Engineer: A lone tryptophan sits among many charged residues on this face of the beta-hydroxyacyl-ACP dehydratase from Candidatus Buchananbacteria. The binder is an antibody Fv.

Target: MPRRTTLDSINESLAEIVPHGSLRFVEEIRNFDLKKRTLKATLKVTKKHCDGHYPGQPIFPGLLSAEALVQAGSVLLYLLKPARYRRKSPVLVTMNGLQFKEAMRPGDLLWLEVKLTRLRWSSAQFMGRIYIYRERKIGREAVSDADRLTAAIIESWSISFLTKTDPKREN

Starting design: VH: QVQLVQSGAEVKKPGASVKVSCKASGYLDPFQKINWVRQAPGQGLEWIGWIRLLKPGAKYNEKFKGRVTMTRDTSISTAYMELSRLRSDDTAVYYCATPERFLDEIDYYWGQGTLVTVSS VL: DIQMTQSPSSLSASVGDRVTITCKASQNINKNLAWFQQKPGKAPKALIYSATNRQSGVPSRFSGSGSGTDFTLTISSLQPEDFATYYCQQSLSKQWTFGQGTKLEIK

Predicted starting complex, target first:
Amino acid sequence: MPRRTTLDSINESLAEIVPHGSLRFVEEIRNFDLKKRTLKATLKVTKKHCDGHYPGQPIFPGLLSAEALVQAGSVLLYLLKPARYRRKSPVLVTMNGLQFKEAMRPGDLLWLEVKLTRLRWSSAQFMGRIYIYRERKIGREAVSDADRLTAAIIESWSISFLTKTDPKREN
Amino acid sequence: QVQLVQSGAEVKKPGASVKVSCKASGYLDPFQKINWVRQAPGQGLEWIGWIRLLKPGAKYNEKFKGRVTMTRDTSISTAYMELSRLRSDDTAVYYCATPERFLDEIDYYWGQGTLVTVSS
Amino acid sequence: DIQMTQSPSSLSASVGDRVTITCKASQNINKNLAWFQQKPGKAPKALIYSATNRQSGVPSRFSGSGSGTDFTLTISSLQPEDFATYYCQQSLSKQWTFGQGTKLEIK
């Protein structure tokens, strides 16, 4: 029986899927493909994201952008294996080939693109990229033509599944 | 995935205008460009320009500047290309096409083409 | 503006032959090049993106090579269904420029 999940339903549940409070960086799921095991999400960079980094020149910390990709991977994992995801927490184990290619600043819309590359019963492996679109100005007017820039690369990361604590047993 | 469906063939007289539609279905990111390309009988592919469907933005081939207008209707996910002051050498198949980027990959989607015949 | 020059403009080959089509850009386009196949009455179909990467579902006999200004499409063992016109296309300049095409006839 096919499982039907809409973008609106997922986006309404993001706080439950990624329970990170103020550390949740995935703001909107834009698209996914369960056959290709892919997902696109976005994060709008704000000055608050850059608090203290750096005064007068706010820049989104690169490692927080990597966390955003990992969180997008968790949403993809939830969509692919919702029963397992409810019973177990994904815990980051490895990250390889992390590169930051563009500074990310307030006002930037980060496009978080992830793919699940390997799925085992006890682990999963992903790859991902962060893109931004910046318009160039020619003369006095903003140009309507936006360039797709690679802002960050993670060649791979892996997670392990940790069994969740039963809330009723915590008392 | 993305599918592009174009309006039907048209026959026009010299001096008239033609407006070809391209309806996109499936996911389009806000920055995705719909390109217009034409091909005269027995000839190669000629780029006319692009328009973004979900956000503002367009670029025109200078050869067509002043005769081509690209527009969009986001409520029905449709791009339009209008060519005015038609000449017999505007007889061609007109295609819409869009590259879809994901990670390091690019997929290309083409409409089926719209034959526009300009004859007296 | 970037000009794309294909050669040859046409060629005839037999089933099983190795075929090479070249494309030269008037300036460095890095790997911003695609190869398209077009059969009569059909829209173009992408074979190669980013100069060297085969599209999903494209047979392994098709390969692309090159970077900068000189690019090659190779068909390692020509099949009857490969009769078509082939186009290279650059996208570095935020507009598309096509080569003039190479018509491949199968004997």
């Amino acid at each position: 029986m096919p499982r039907r999940t809409t973008l609106d339903s997922i986006n309404e549940s993001l706080a439950e899927i990624v329970p990170h409070g103020s550390l949740r960086f995935v703001e909107e799921i834009r698209n996914f493909d369960l056959k290709k095991r892919t997902l696109k999400a976005t994060l709008k960079v704000t000055k608050k994201h850059c608090d203290g980094h750096y005064p007068g020149q706010p820049i989104f910390p690169g490692l927080l952008s990597a966390e955003a990709l990992v969180q997008a991977g968790s949403v993809l994992l939830y969509l692919l294996k919702p029963a397992r995801y409810r019973r177990k927490s994904p815990v980051l184990v490895t990250m390889n080939g992390l590169q930051f290619k563009e500074a990310m600043r307030p006002g930037d819309l980060l496009w978080l693109e992830v793919k699940l590359t390997r799925l085992r019963w006890s682990s999963a492996q992903f790859m991902g990229r962060i893109y931004i679109y910046r318009e160039r100005k020619i003369g006095r007017e903003a140009v309507s033509d936006a360039d797709r820039l690679t802002a960050a690369i993670i060649e791979s990361w892996s997670i392990s599944f940790l069994t969740k604590t039963d809330p009723k047993r915590e008392n | 995935q993305v599918q592009l469906v174009q309006s039907g063939a048209e026959v026009k007289k010299p001096g008239a205008s033609v407006k070809v539609s391209c309806k996109a279905s499936g996911y389009l990111d806000p920055f995705q460009k719909i390109n217009w390309v034409r091909q005269a009988p027995g000839q190669g592919l000629e780029w006319i320009g692009w328009i973004r469907l979900l956000k503002p933005g367009a670029k025109y081939n200078e050869k067509f500047k002043g005769r081509v207008t690209m527009t969009r209707d986001t409520s029905i996910s449709t791009a339009y290309m209008e060519l005015s002051r038609l000449r017999s050498d505007d007889t061609a198949v007109y295609y819409c096409a869009t590259p879809e980027r994901f990670l390091d990959e690019i997929d290309y989607y083409w409409g089926q083409g719209t034959l526009v015949t300009v004859s007296s | 503006d970037i000009q794309m020059t294909q050669s040859p403009s046409s060629l005839s080959a037999s089933v099983g032959d190795r075929v090479t089509i070249t494309c030269k850009a008037s300036q460095n386009i890095n790997k911003n090049l695609a190869w398209f196949q077009q059969k009569p009455g059909k829209a173009p179909k992408a074979l190669i993106y980013s100069a060297t990467n085969r599209q999903s579902g494209v047979p392994s006999r098709f390969s692309g090579s090159g970077s900068g200004t000189d690019f090659t499409l190779t068909i390692s063992s020509l099949q009857p269904e490969d009769f078509a016109t082939y186009y290279c296309q650059q996208s570095l300049s935020k507009q598309w420029t096509f080569g003039q095409g190479t018509k491949l006839e199968i004997k």

Analyst: Every structure and outcome here comes from prediction, not measurement. H: and L: mark the binder's heavy and light chains, target residues have no prefix, and numbering is sequential along each chain.

Engineer: What would you anticipate from H:Lys33Arg with H:Leu103Arg?

Analyst: A large decline in predicted binding. H:Lys33 starts with a salt bridge to Asp145, while H:Leu103, in CDR-H3, lies against Glu113, Lys115 and the strand from Met127 to Arg129. The variant cannot be placed reliably. Arginine may suit those basic neighbours poorly, but neither substitution can be singled out.

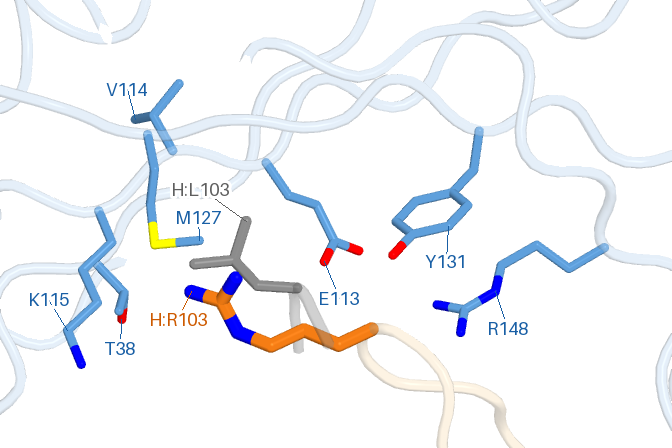
H:Leu103Arg near Glu113, Lys115 and Met127, with the old side chain gray, the new one orange and target residues blue. The close-ups each come from a single predicted structure, whose polar contacts are dashed; the text follows the consensus of the predictions, so the two can differ.

Engineer: Is H:Leu103Met with L:Gln95Thr likely to strengthen binding?

Analyst: Yes, likely, and this becomes the running best. Methionine keeps most of leucine's packing, exchanging Lys115 for Val114, and the H:Arg101 backbone gains a hydrogen bond to Lys40, although H:Asp104 loses its salt bridge to Arg129. Neither L:Gln95 nor L:Thr95 makes lasting contact, so the flexible methionine is the likelier cause, though it is not isolated.

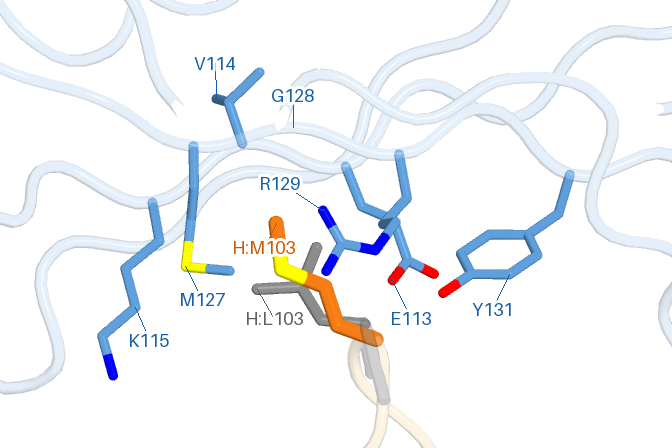
H:Leu103Met among Glu113, Val114, Met127 and Arg129.

Engineer: Is H:Pro30Arg likely to hurt the interaction?

Analyst: Yes, it is predicted to. This CDR-H1 proline rests against the tryptophan, Trp111, whereas arginine finds no stable partner. L:Lys94 also loses its salt bridge to Asp145. A compact nonpolar ring probably suits the indole better than a long charged chain.

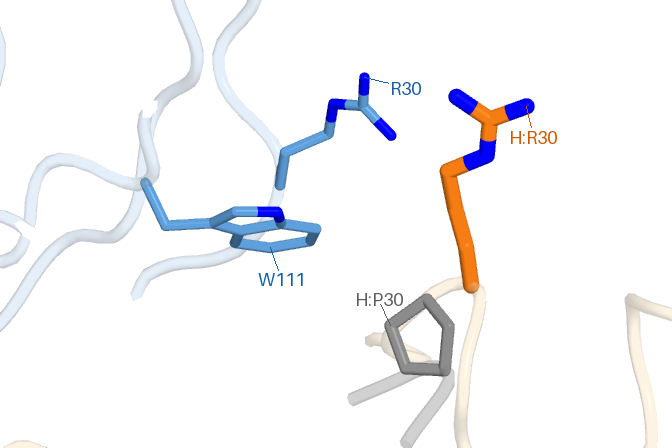
H:Pro30Arg beside the target's Arg30 and Trp111.

Engineer: How does H:Phe31Met with H:Phe102Tyr compare with the running best?

Analyst: Its predicted affinity falls short. Methionine retains the contact with Tyr133. H:Phe102 lies across Thr38, Lys40 and Glu113 through Lys115; tyrosine adds hydrogen bonds to the Leu39 and Val114 backbones but gives up packing against Val114 and Lys115. Either substitution could be responsible.

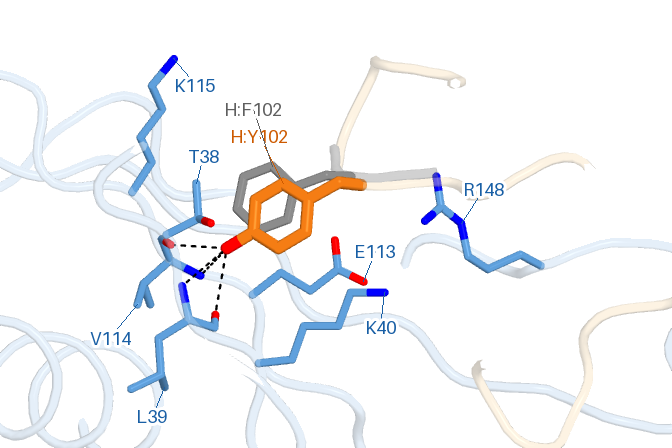
H:Phe102Tyr near Thr38, Leu39, Lys40 and Val114.

Engineer: What would you expect from H:Gly57Arg with H:Phe102Val?

Analyst: A large drop in modelled binding. Glycine only grazes Ser144, while arginine forms a salt bridge with Glu135. Valine, however, keeps only Thr38 of the phenylalanine's partners, and L:Lys94 loses its bridge to Asp145. The missing ring plausibly costs much, but the arginine may contribute.

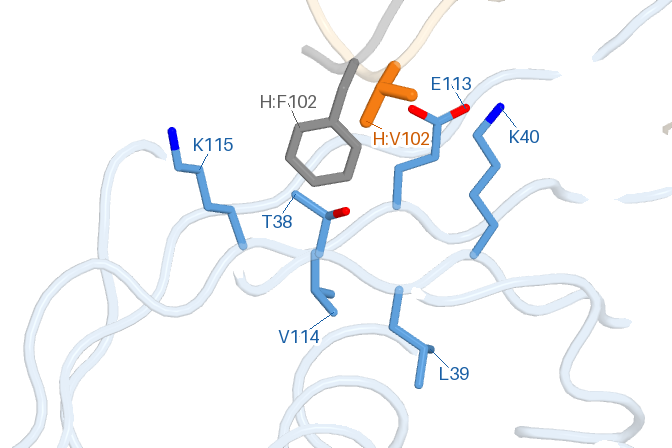
H:Phe102Val near Thr38, Lys40, Glu113 and Lys115.

Engineer: Is H:Phe102Tyr alone likely to strengthen binding?

Analyst: No, it is predicted to weaken it. The hydrogen bonds to Leu39 and Val114 again come with less packing, and H:Arg101 loses its backbone bond to Lys40. A buried hydroxyl must shed water and find room, and these new bonds apparently do not repay that.

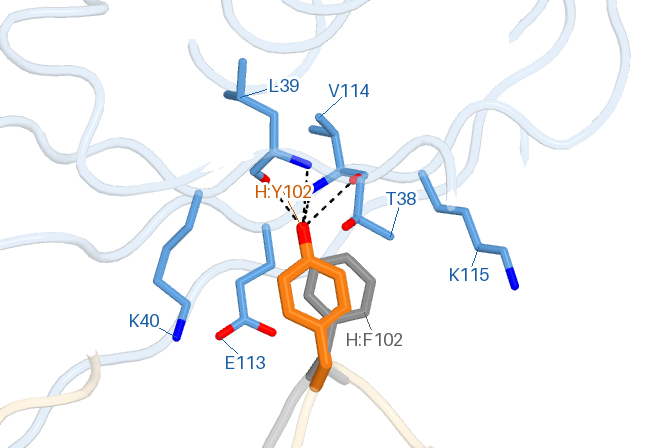
H:Phe102Tyr with Leu39, Lys40, Val114 and Lys115.

Engineer: Would H:Lys33His hurt the interaction?

Analyst: No, it is expected to help, and it is carried forward. In the running best, the lysine no longer holds any target residue consistently, and histidine just brushes Asp145. A shorter side chain may fit better, but so light a contact explains little.

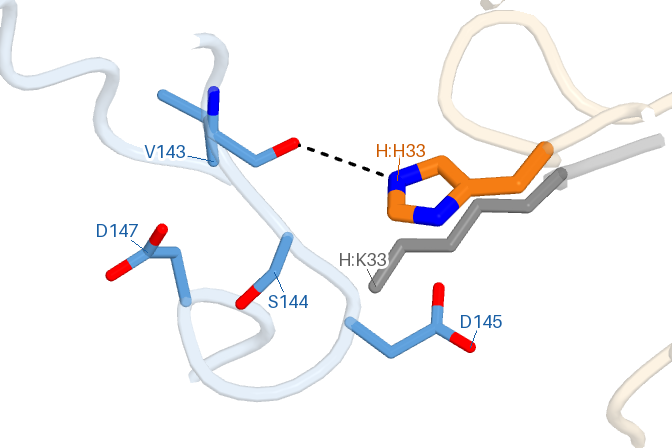
H:Lys33His near Ser144, Asp145 and Asp147.

Engineer: Where does H:Asp104Glu stand against the running best?

Analyst: It matches it closely in predicted affinity, so aspartate stays. Aspartate skims Arg129 and Tyr131, while the longer glutamate reaches a salt bridge with Arg129. Competition from water and lost flexibility may cancel that attraction.

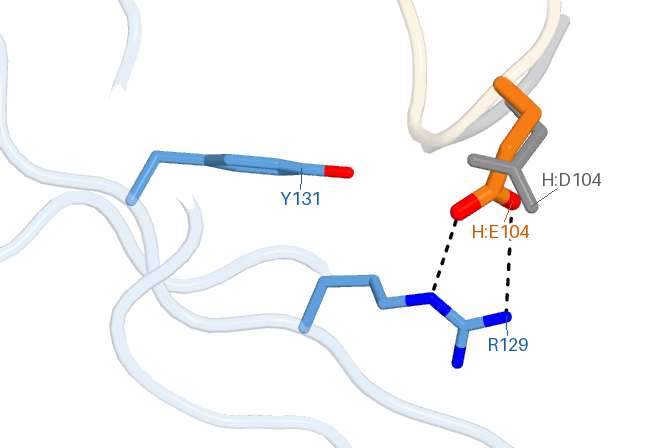
H:Asp104Glu beside Arg129 and Tyr131.

Engineer: What outcome would you anticipate for H:Pro99Ile?

Analyst: An improvement in computed binding, giving a new running best. Neither residue steadily engages the target. Elsewhere, H:Phe31 gains Trp111, and H:Arg52 gains a salt bridge to Glu135 and packing against Asp145. Replacing proline at the base of CDR-H3 may let the neighbouring loops settle closer.

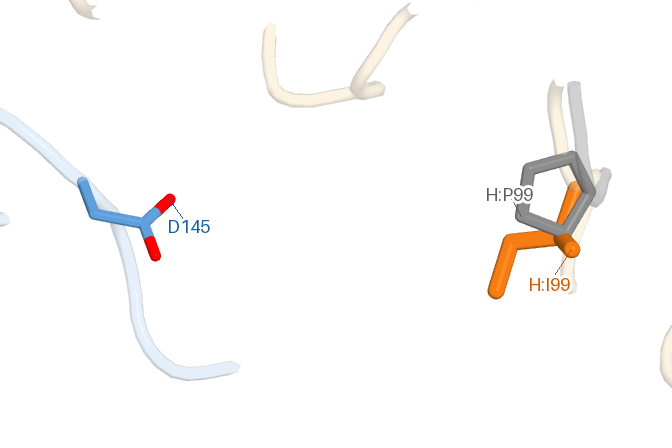
H:Pro99Ile shown with Asp145.

Engineer: Is H:Gly57Thr likely to strengthen binding?

Analyst: No, the prediction is weaker binding. Threonine loses glycine's faint contact with Ser144, H:Phe31 leaves Trp111 and Ala146, and H:Trp50 leaves Asp145. Glycine may permit a CDR-H2 shape that a branched side chain disturbs.

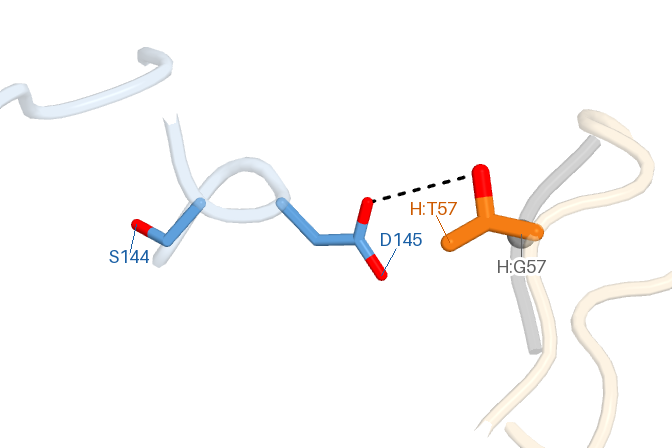
H:Gly57Thr near Ser144 and Asp145.

Engineer: Is H:Phe31His likely to harm the interaction?

Analyst: No, it is predicted to stay about the same, and phenylalanine is kept. Histidine still lies against Tyr133 and Ala146, trading Trp111 for a hydrogen bond to Glu135. Either flat ring seems acceptable where aromatic and acidic residues meet.

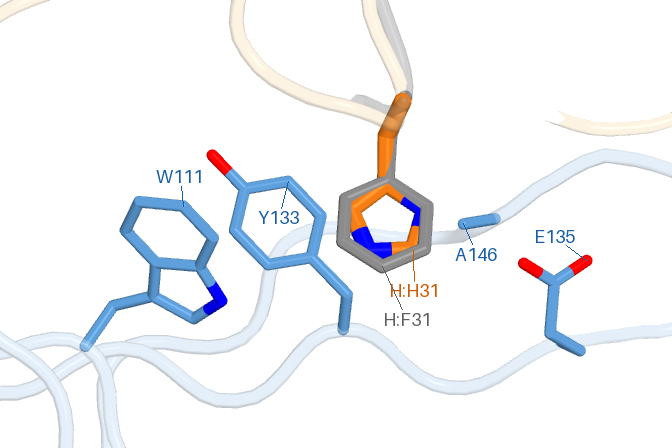
H:Phe31His among Trp111, Tyr133, Glu135 and Ala146.

Engineer: How does the H:Pro56Thr design compare?

Analyst: Its modelled affinity is about level with the running best, which stays. Both residues merely graze Ser144, so this CDR-H2 side chain seems to contribute little.

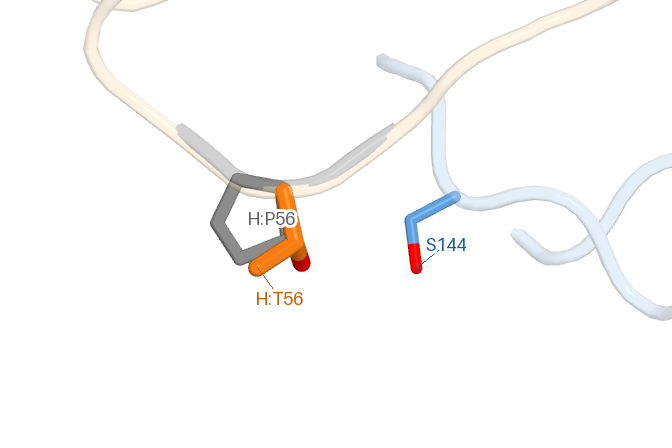
H:Pro56Thr beside Ser144.

Engineer: What would you expect of H:Arg52Tyr?

Analyst: A decline in predicted binding. Arginine pairs with Glu135 and leans on Asp145, while tyrosine holds neither. This acidic patch appears to favor a long, positive side chain.

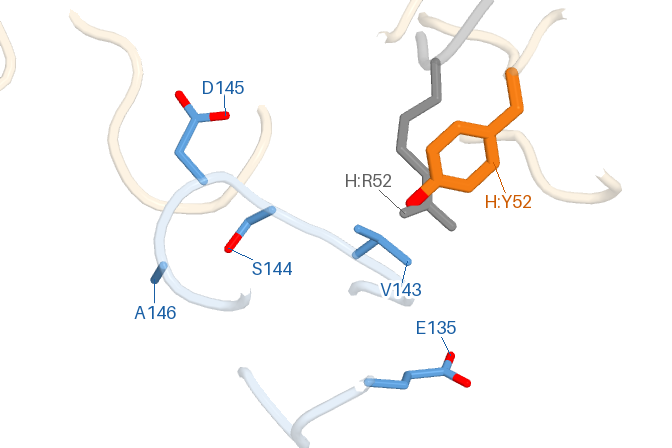
H:Arg52Tyr near Glu135, Ser144 and Asp145.

Engineer: Is H:Gly57Arg on its own likely to strengthen binding?

Analyst: No, it is expected to weaken it. A faint contact with Ser144 becomes a faint one with Val143. Meanwhile H:Phe31 leaves Trp111, and Asp145 loses both H:Trp50 and the hydrogen bond that H:His33 makes in the running best. Threonine causes similar losses, suggesting that this position needs glycine's small size or backbone freedom.

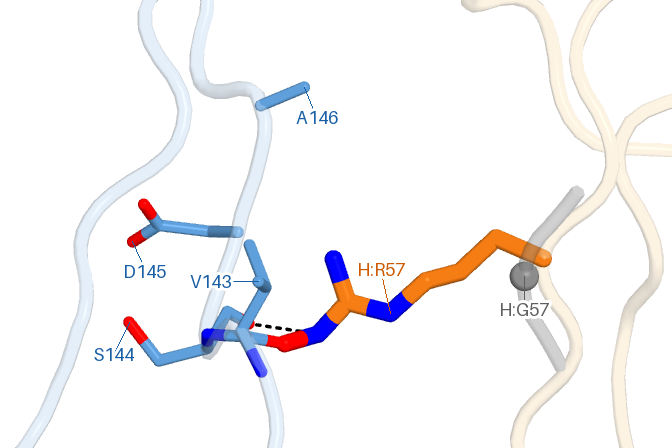
H:Gly57Arg near Val143, Ser144 and Asp145.

Engineer: Would H:Arg101Lys with H:Phe102Leu hurt the interaction?

Analyst: Yes, the predicted loss is large. Lysine preserves arginine's backbone bond to Lys40 and its packing against Arg148, but leucine does not reach Val114 or Lys115. H:His33, H:Trp50 and H:Arg52 also lose contacts with Asp145. The absent aromatic ring is a plausible cause, though the substitutions are not separated.

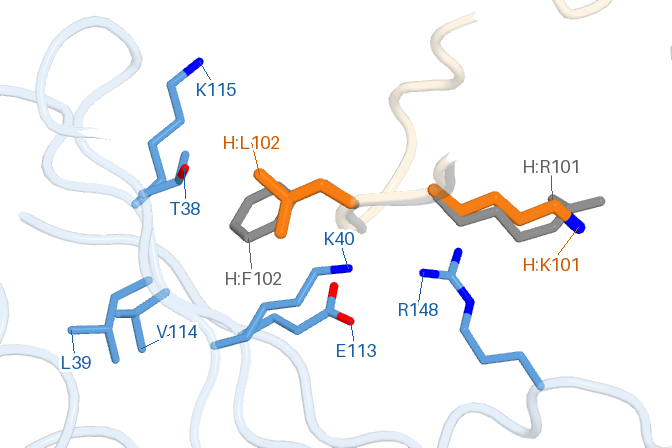
H:Phe102Leu and H:Arg101Lys near Thr38, Lys40, Glu113 and Arg148.

Engineer: Which design is best overall?

Analyst: The one carrying H:Lys33His, H:Pro99Ile, H:Leu103Met and L:Gln95Thr. It is predicted to bind far better than the start, with a confidently modelled interface.

Final design: VH: QVQLVQSGAEVKKPGASVKVSCKASGYLDPFQHINWVRQAPGQGLEWIGWIRLLKPGAKYNEKFKGRVTMTRDTSISTAYMELSRLRSDDTAVYYCATIERFMDEIDYYWGQGTLVTVSS VL: DIQMTQSPSSLSASVGDRVTITCKASQNINKNLAWFQQKPGKAPKALIYSATNRQSGVPSRFSGSGSGTDFTLTISSLQPEDFATYYCQQSLSKTWTFGQGTKLEIK

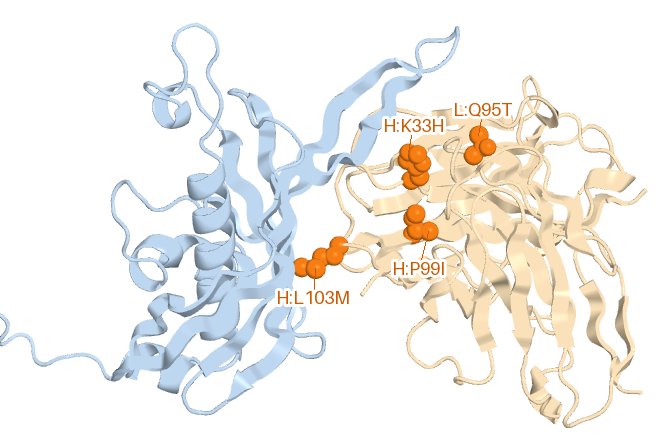
The whole final complex, with the target pale blue, the binder pale orange and side chains that differ from the start as orange spheres.

Engineer: What does this target want from a binder?

Analyst: The predictions favor nonpolar CDR-H3 residues against the strands: an unsubstituted ring at H:Phe102 and a flexible chain at H:Met103, whose backbone hydrogen-bonds to Glu113, Tyr131 and Arg148. Around Trp111 and Tyr133, they favor compact H:Pro30 and a flat ring such as H:Phe31.

The acidic patch of Glu135, Asp145 and Asp147 is met by H:Arg52, H:His33 and L:Lys94, while H:Asp29, H:Glu105 and H:Asp107 pair with target lysines. H:Ile99 and H:Gly57 appear to help indirectly, through loop shape.

The predictions argue against adding a hydroxyl to H:Phe102, enlarging H:Gly57, putting arginine in place of H:Pro30 or trading H:Arg52 for tyrosine. Shrinking H:Phe102 or putting arginine at heavy position 103 also looks risky, on paired substitutions only. An extra hydrogen bond or salt bridge is not enough to expect tighter binding, especially when it costs packing.